# Changing a nanobody against a Bdellovibrio VOC family protein

The target is a VOC family protein from Bdellovibrio: MDFIGHISFSVSDFQKSLAFYDAVLGELGHQRMYTAASGAGWGRSVGREFFEIKKRVEKASAPSEGFHLAFHANKKEEVHRFYEQALKHGGRDNGAPGPRPDYGTDYYAAFVIDPDGYELEVKLFV

The starting nanobody, numbered sequentially along the chain, is: QVQLVETGGGLVQAGGSLRLSCAASGSTSGVYAYGWFRQAPGKEREFVATINTSDGSTYYADSVKGRFTISRDNGKNMVYLQMHSLKPEDTAIYYCAAQTPRGRYLRGAEKYWGQGTQVTVSS

The two are predicted to dock like this:
């Protein structure tokens, strides 16, 4: 967390992305700390937001293939709930929860795509 | 390449049951998860259930929990979706999926899809 201060995504449908990130980050213990007319941020406390979205008048464009953002989970149940919540809230499947031995013998992860096409991962070391 | 062939779809009355089957062939040793997805007319394809090949753990969409069961045979070349208490909103084309790793650099999964099998639930 301290290595990267924060990251923000531009989003096309602000209300849809609010619901999406409330659901998926909430499963990881992060809550929406502020909401403004053109942006919102999540974290564990006000002023310590690590993730933000920003409303755009024009349609947002996800980065080229190869972009990836991984969130840390604390237990396998969070990985599964994150994945399920993403699919319920306008995300798409990009890899079901499970071990990833090619990434590491203790690596456990799931992969989804957010409503704007941003590729996301949730992972933990088991 | 993994090839998947679904069977078992059909027309059924509400409250009825169906069992879908998926035969997997080809390079299946790299598959870490099999799953079922469905697509109703005018909707996006949605997740139904997955089963992990390493530990057999299963996961279900909330809309089907308690009614649907995903399983594999001992030979691990067949995947099943047992559906009970079917509702008209379960009407969709059901797709079997196999997932293999895309590797460390790209991450996520390569997905292989079957042709789909139609399930129609009449009221």

Every structure and binding outcome here comes from computation, and nothing has been measured.

## R107→V

The starting design is our first template, the best design so far. Its CDR3 residue R107 rests against the target's H68, Y103 and F111, hydrogen-bonds to target Y107 and forms a salt bridge with target E121. Compared with the template, R107→V is predicted to reduce affinity.

The mutant has no reliable modelled pose, so its contacts can't be read. Valine may suit this stretch of loop poorly, and the arginine stays.

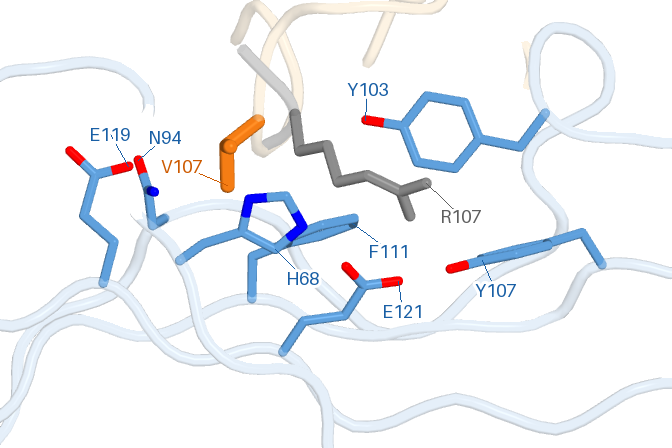
R107→V beside target H68, Y103, Y107, F111 and E121, with the old side chain in gray, the new one in orange and target residues in blue. The close-ups each come from a single predicted structure, whose polar contacts are dashed; some don't hold up in repeat predictions, and the text doesn't count them.

## T50→S

T50, in the binder's CDR2, just grazes the target's A96. All told, the T50→S mutant is predicted to bind about as well as the template.

Serine makes the same faint contact, which suggests that threonine's extra methyl group adds little. The template keeps T50.

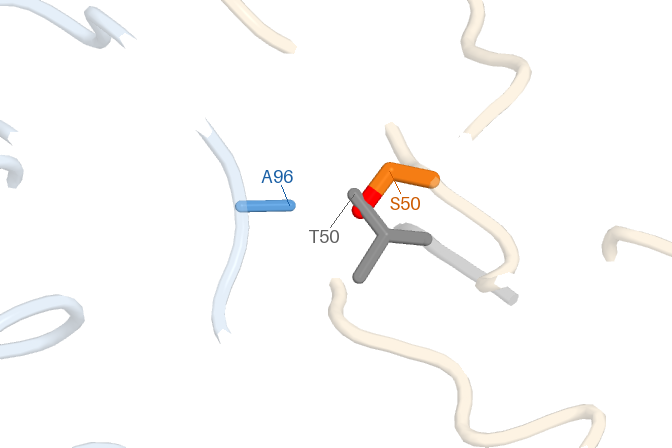
T50→S next to target A96.

## R102→K

The binder's R102, in CDR3, forms a salt bridge with the target's E65. With R102→K, the predicted hold on the target is essentially unchanged.

Lysine pairs with target E119 instead. With two glutamates within reach, either long, positive side chain can apparently find a partner. The change is not carried forward.

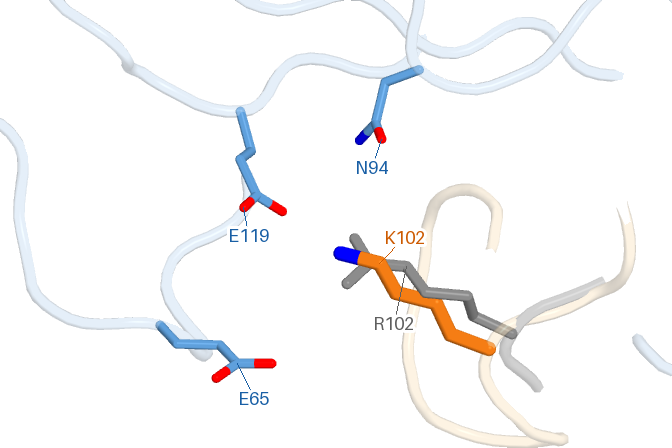
R102→K with target E65, N94 and E119.

## N52→F

In CDR2, the binder's N52 hydrogen-bonds to the backbone of target P97. With N52→F in place, the target is predicted to be engaged better than by the template.

The new ring lies along the target's P97, G98, P99 and R100. Prolines and glycine offer a fairly exposed, largely nonpolar surface, and covering it is probably worth more than one hydrogen bond.

The rest of the interface adjusts. Binder F47 gains contact with target A96, and binder Y59 now touches and hydrogen-bonds to target E84. Meanwhile the binder's Y32 and Q99 lose hydrogen bonds to target R100 and A96, and its R104 leaves target Y103. This mutant becomes the template.

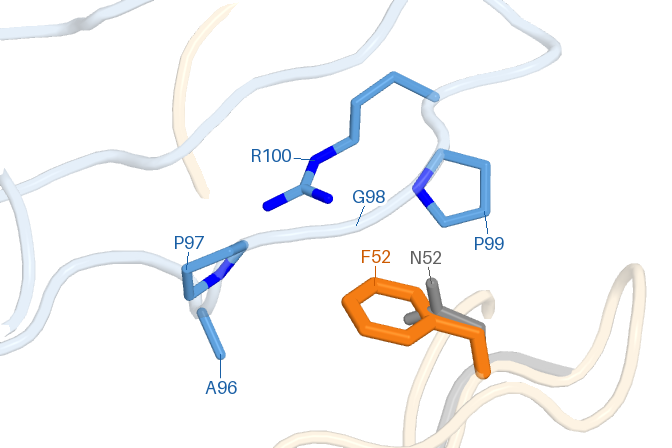
N52→F along target A96 to R100, with the old binder laid onto the new pose.

## G108→W

G108, in the binder's CDR3, sits in light contact with the target's N94, Y103 and F111. G108→W is predicted to lower affinity relative to the template.

Tryptophan reaches target E65, but binder R107 loses target H68, and binder R102 loses the salt bridge it makes with target E119 in this template. A bulky side chain likely disturbs a loop that relies on glycine's small size or flexible backbone. G108 stays.

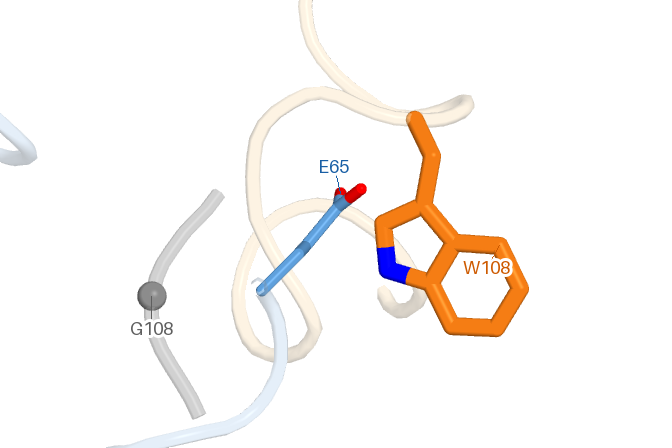
G108→W near target E65, with the old binder laid onto the new pose.

## T50→I

In the current template, the binder's T50 rests against target A96. The T50→I mutant is predicted to bind far more weakly.

No dependable pose emerges. Since the smaller serine was tolerated earlier, crowding is a plausible cause: there may be no room for isoleucine beside the target loop. Losing the hydroxyl that serine and threonine share could also matter. The threonine remains.

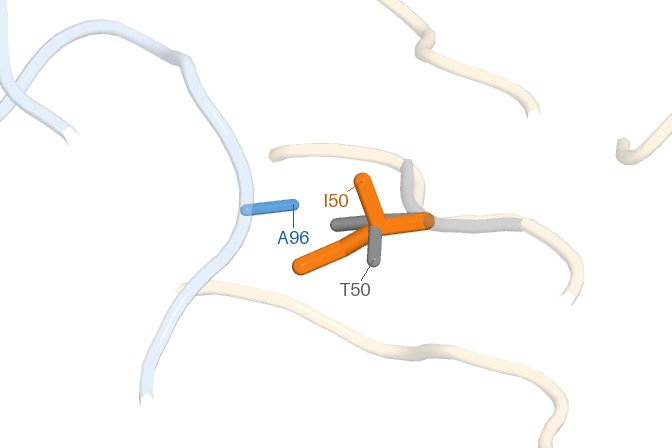
T50→I beside target A96, with the mutant laid onto the earlier design's pose.

## K111→Y

The binder's K111, late in CDR3, makes a salt bridge with the target's D93. With K111→Y, the modelled hold on the target tightens.

Tyrosine hydrogen-bonds to D93, lies against target N94 and adds hydrogen bonds to the backbone of target N94 and G95. An exposed charge pair often gains little over interacting with water, so a rigid ring that engages three successive residues is plausibly the better trade. Y111 joins F52 in the template.

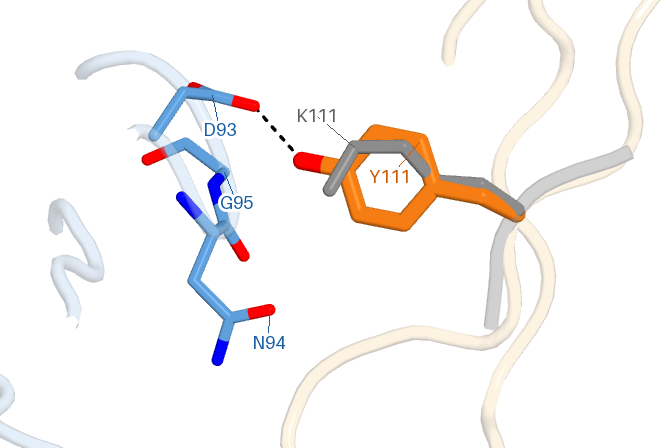
K111→Y with target D93, N94 and G95.

## Q99→E

At the start of CDR3, the binder's Q99 only brushes target N94 and G95. With Q99→E in place, the target is predicted to be engaged less well than by the template.

Glutamate does form a salt bridge with target R100, and binder A109 gains a backbone hydrogen bond with target N94. However, binder G108 loses its hydrogen bond to target Y103, and binder Y111 loses its packing on N94 and its bond to G95. The new charge pair seems not to pay for that rearrangement, so Q99 is kept.

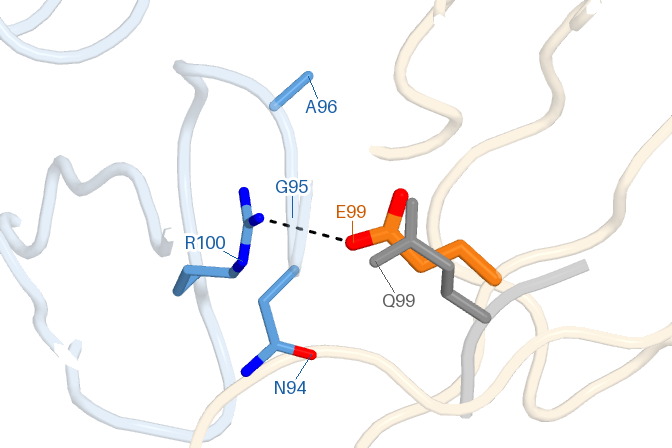
Q99→E among target N94, G95, A96 and R100.

## Y59→F

The binder's Y59, in CDR2, nestles against the target's H80, Y83, E84 and P97 and hydrogen-bonds to E84. Against the template, Y59→F is predicted to enhance affinity.

Phenylalanine keeps all four neighbours and gives up the hydrogen bond. The ring evidently does the useful work against this helix and the adjoining proline. The hydroxyl may have cost more to strip of water than its bond returned, though the contacts alone don't explain the gain. The template now carries F52, F59 and Y111.

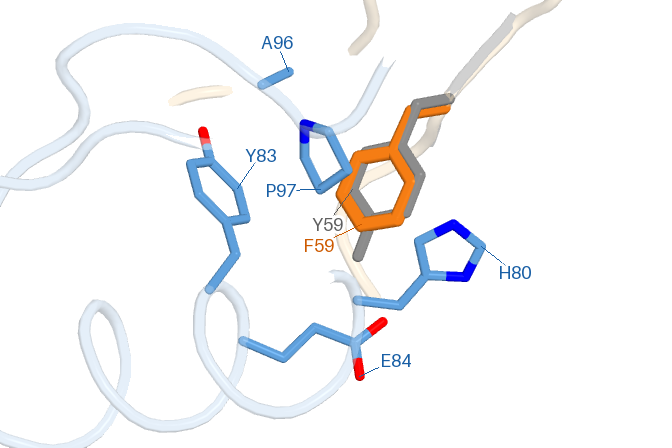
Y59→F with target H80, Y83, E84, A96 and P97.

## Y111→H

The template's Y111 hydrogen-bonds to target D93 and the backbone of target G95, and leans on N94 between them. Overall, the Y111→H mutant is predicted to bind more weakly.

Histidine keeps only the bond to D93. Binder R107 picks up target F111 and binder A109 bonds to the backbone of target N94, apparently without making up the difference. The shorter ring probably can't span all three residues, and tyrosine stays.

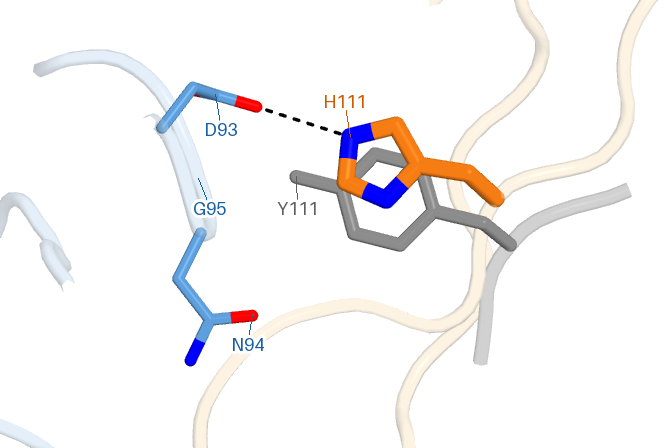
Y111→H with target D93, N94 and G95.

## G108→K

The backbone of the binder's G108 hydrogen-bonds to target Y103. With G108→K, the predicted grip on the target loosens.

Lysine forms a salt bridge with target E119 while binder R102 loses its own, so one charge pair merely replaces another. Taken with the tryptophan result, this suggests that the position has little tolerance for a large side chain. The template keeps its glycine.

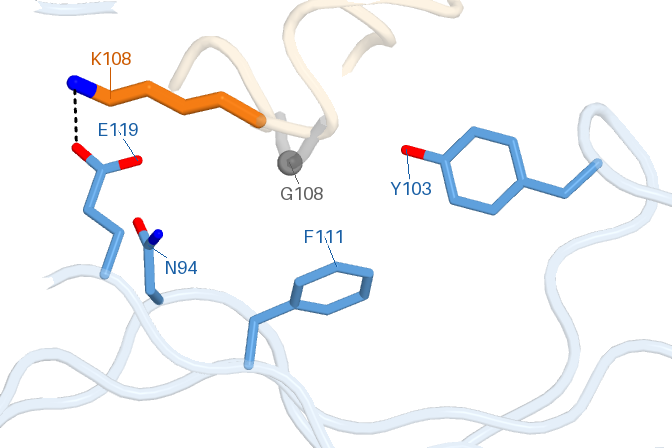
G108→K among target N94, Y103, F111 and E119.

## R107→L

The binder's R107 now lies against target H68 and Y103 and hydrogen-bonds to target Y107. With R107→L in place, the modelled engagement of the target is poorer than the template's.

Leucine touches only H68, and the salt bridge between the binder's framework residue D62 and target K88 also disappears. Like valine, it may sit awkwardly in this loop, although the lost contacts need not be the cause. The change is dropped.

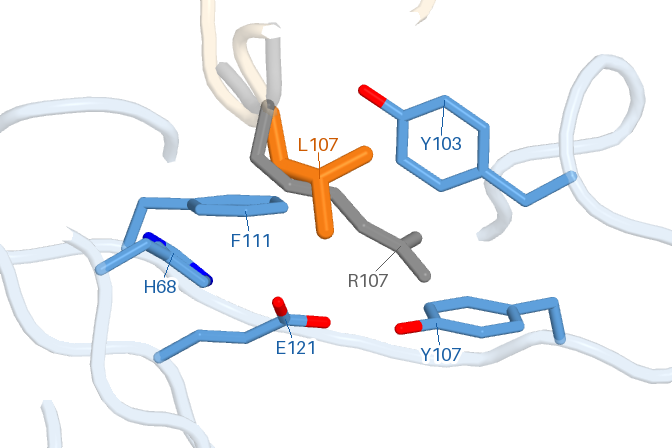
R107→L with target H68, Y103, Y107, F111 and E121.

## Y111→W

The binder's Y111 spans target D93, N94 and G95. Compared with the template, Y111→W is predicted to reduce affinity sharply.

Tryptophan, like histidine, holds only the hydrogen bond to D93. Being aromatic is evidently not enough. The site seems to favor tyrosine's shape, with its hydroxyl at the tip, and the wider double ring may be hard to fit. Y111 is retained.

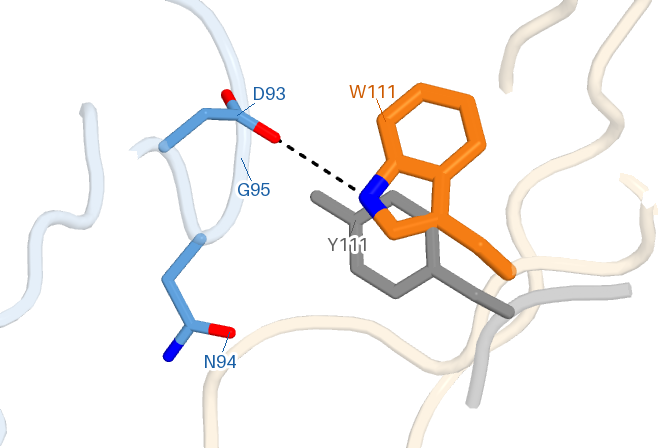
Y111→W with target D93, N94 and G95.

## R102→I

In this template, the binder's R102 pairs with target E119. On balance, the R102→I mutant is predicted to bind the target more weakly.

Isoleucine makes no lasting contact with the target, though binder S54 gains one with target P101. Since lysine served as well as arginine earlier, the likely requirement is a positive charge on a side chain long enough to reach the glutamates. R102 stays.

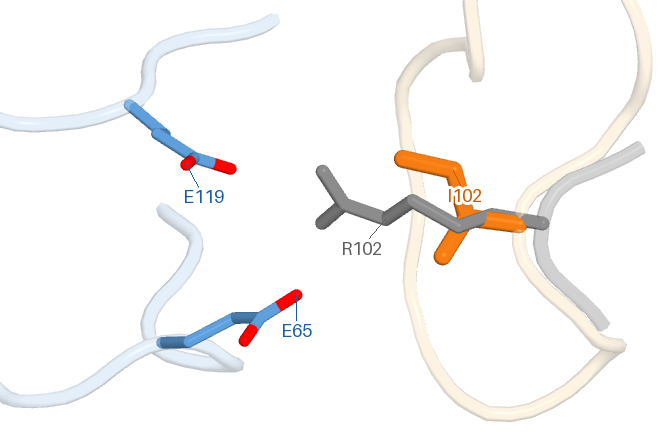
R102→I near target E65 and E119.

## R107→P

The binder's R107 touches target H68 and Y103 and bonds to target Y107. With R107→P, the computed hold on the target is about the same.

Proline contacts only H68, as leucine did, and binder F52 loses touch with target R100. The contacts don't explain why proline is tolerated when leucine and valine are not. Its ring may fix the loop in a useful shape that offsets the missing arginine interactions. With no clear gain, the template is unchanged.

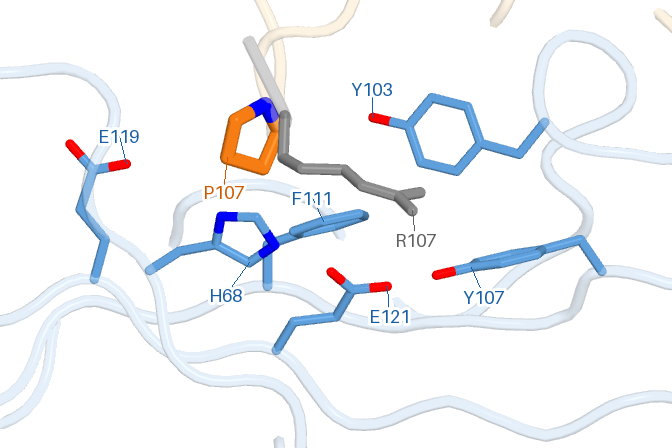
R107→P with target H68, Y103, Y107, F111, E119 and E121.

## Y111→V

The template's Y111 lies on target N94, with hydrogen bonds to target D93 and G95 on either side. With Y111→V in place, the target is predicted to be engaged far less well.

The mutant settles into no trustworthy pose. Valine has neither tyrosine's reach nor a polar group for D93, which may explain the large loss. The template keeps Y111.

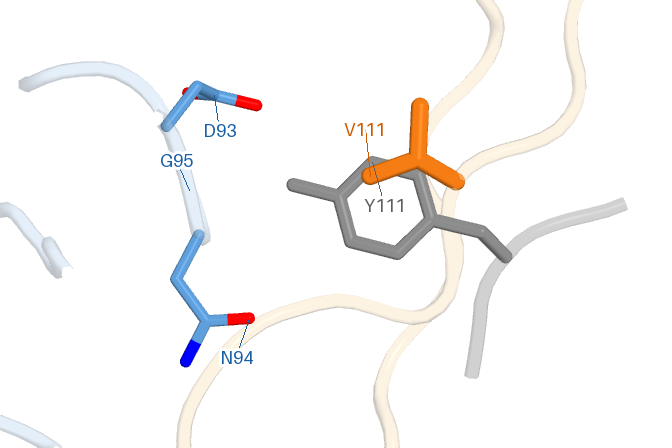
Y111→V with target D93, N94 and G95.

## The final design

The best design overall combines N52→F, Y59→F and K111→Y: QVQLVETGGGLVQAGGSLRLSCAASGSTSGVYAYGWFRQAPGKEREFVATIFTSDGSTFYADSVKGRFTISRDNGKNMVYLQMHSLKPEDTAIYYCAAQTPRGRYLRGAEYYWGQGTQVTVSS

It is predicted to bind far better than the starting nanobody, with moderate confidence in the modelled interface.

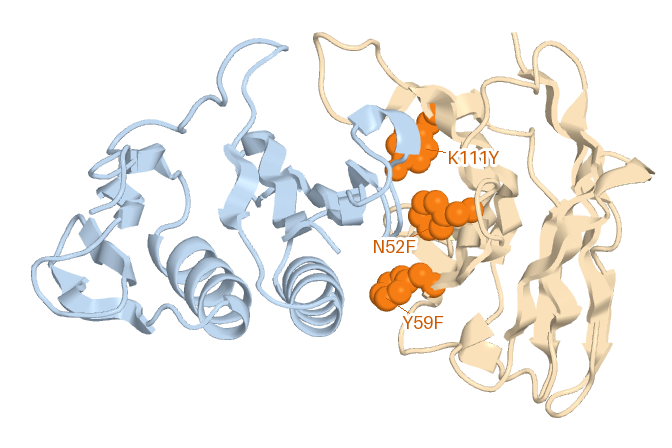
The whole final complex, with the target in pale blue, the binder in pale orange and the side chains that differ from the start as orange spheres.

## What this target wants from a binder

The predictions favor aromatic rings at three binder positions. Phenylalanine at 52 covers the target's P97 to R100 loop, and phenylalanine at 59 lies against target H80, Y83, E84 and P97. Position 111 favors tyrosine for the target's D93 to G95 stretch, ahead of lysine and histidine and well ahead of tryptophan and valine.

Around those rings, the predictions favor a long, positive side chain at binder position 102, facing target E65 and E119. Position 107, by target H68, Y103 and Y107, accepts arginine or proline. Position 50 does best with threonine or serine, and 108 with glycine. In the binder's framework, F47 touches target Y83 and A96, while D62 and K65 pair with target K88 and E84, though none of these was varied.

The changes to avoid are isoleucine at 50 or 102, leucine or valine at 107, large side chains at 108 and glutamate at 99. A new salt bridge is not enough on its own here: at both 99 and 108, it comes with lost contacts elsewhere and weaker predicted binding.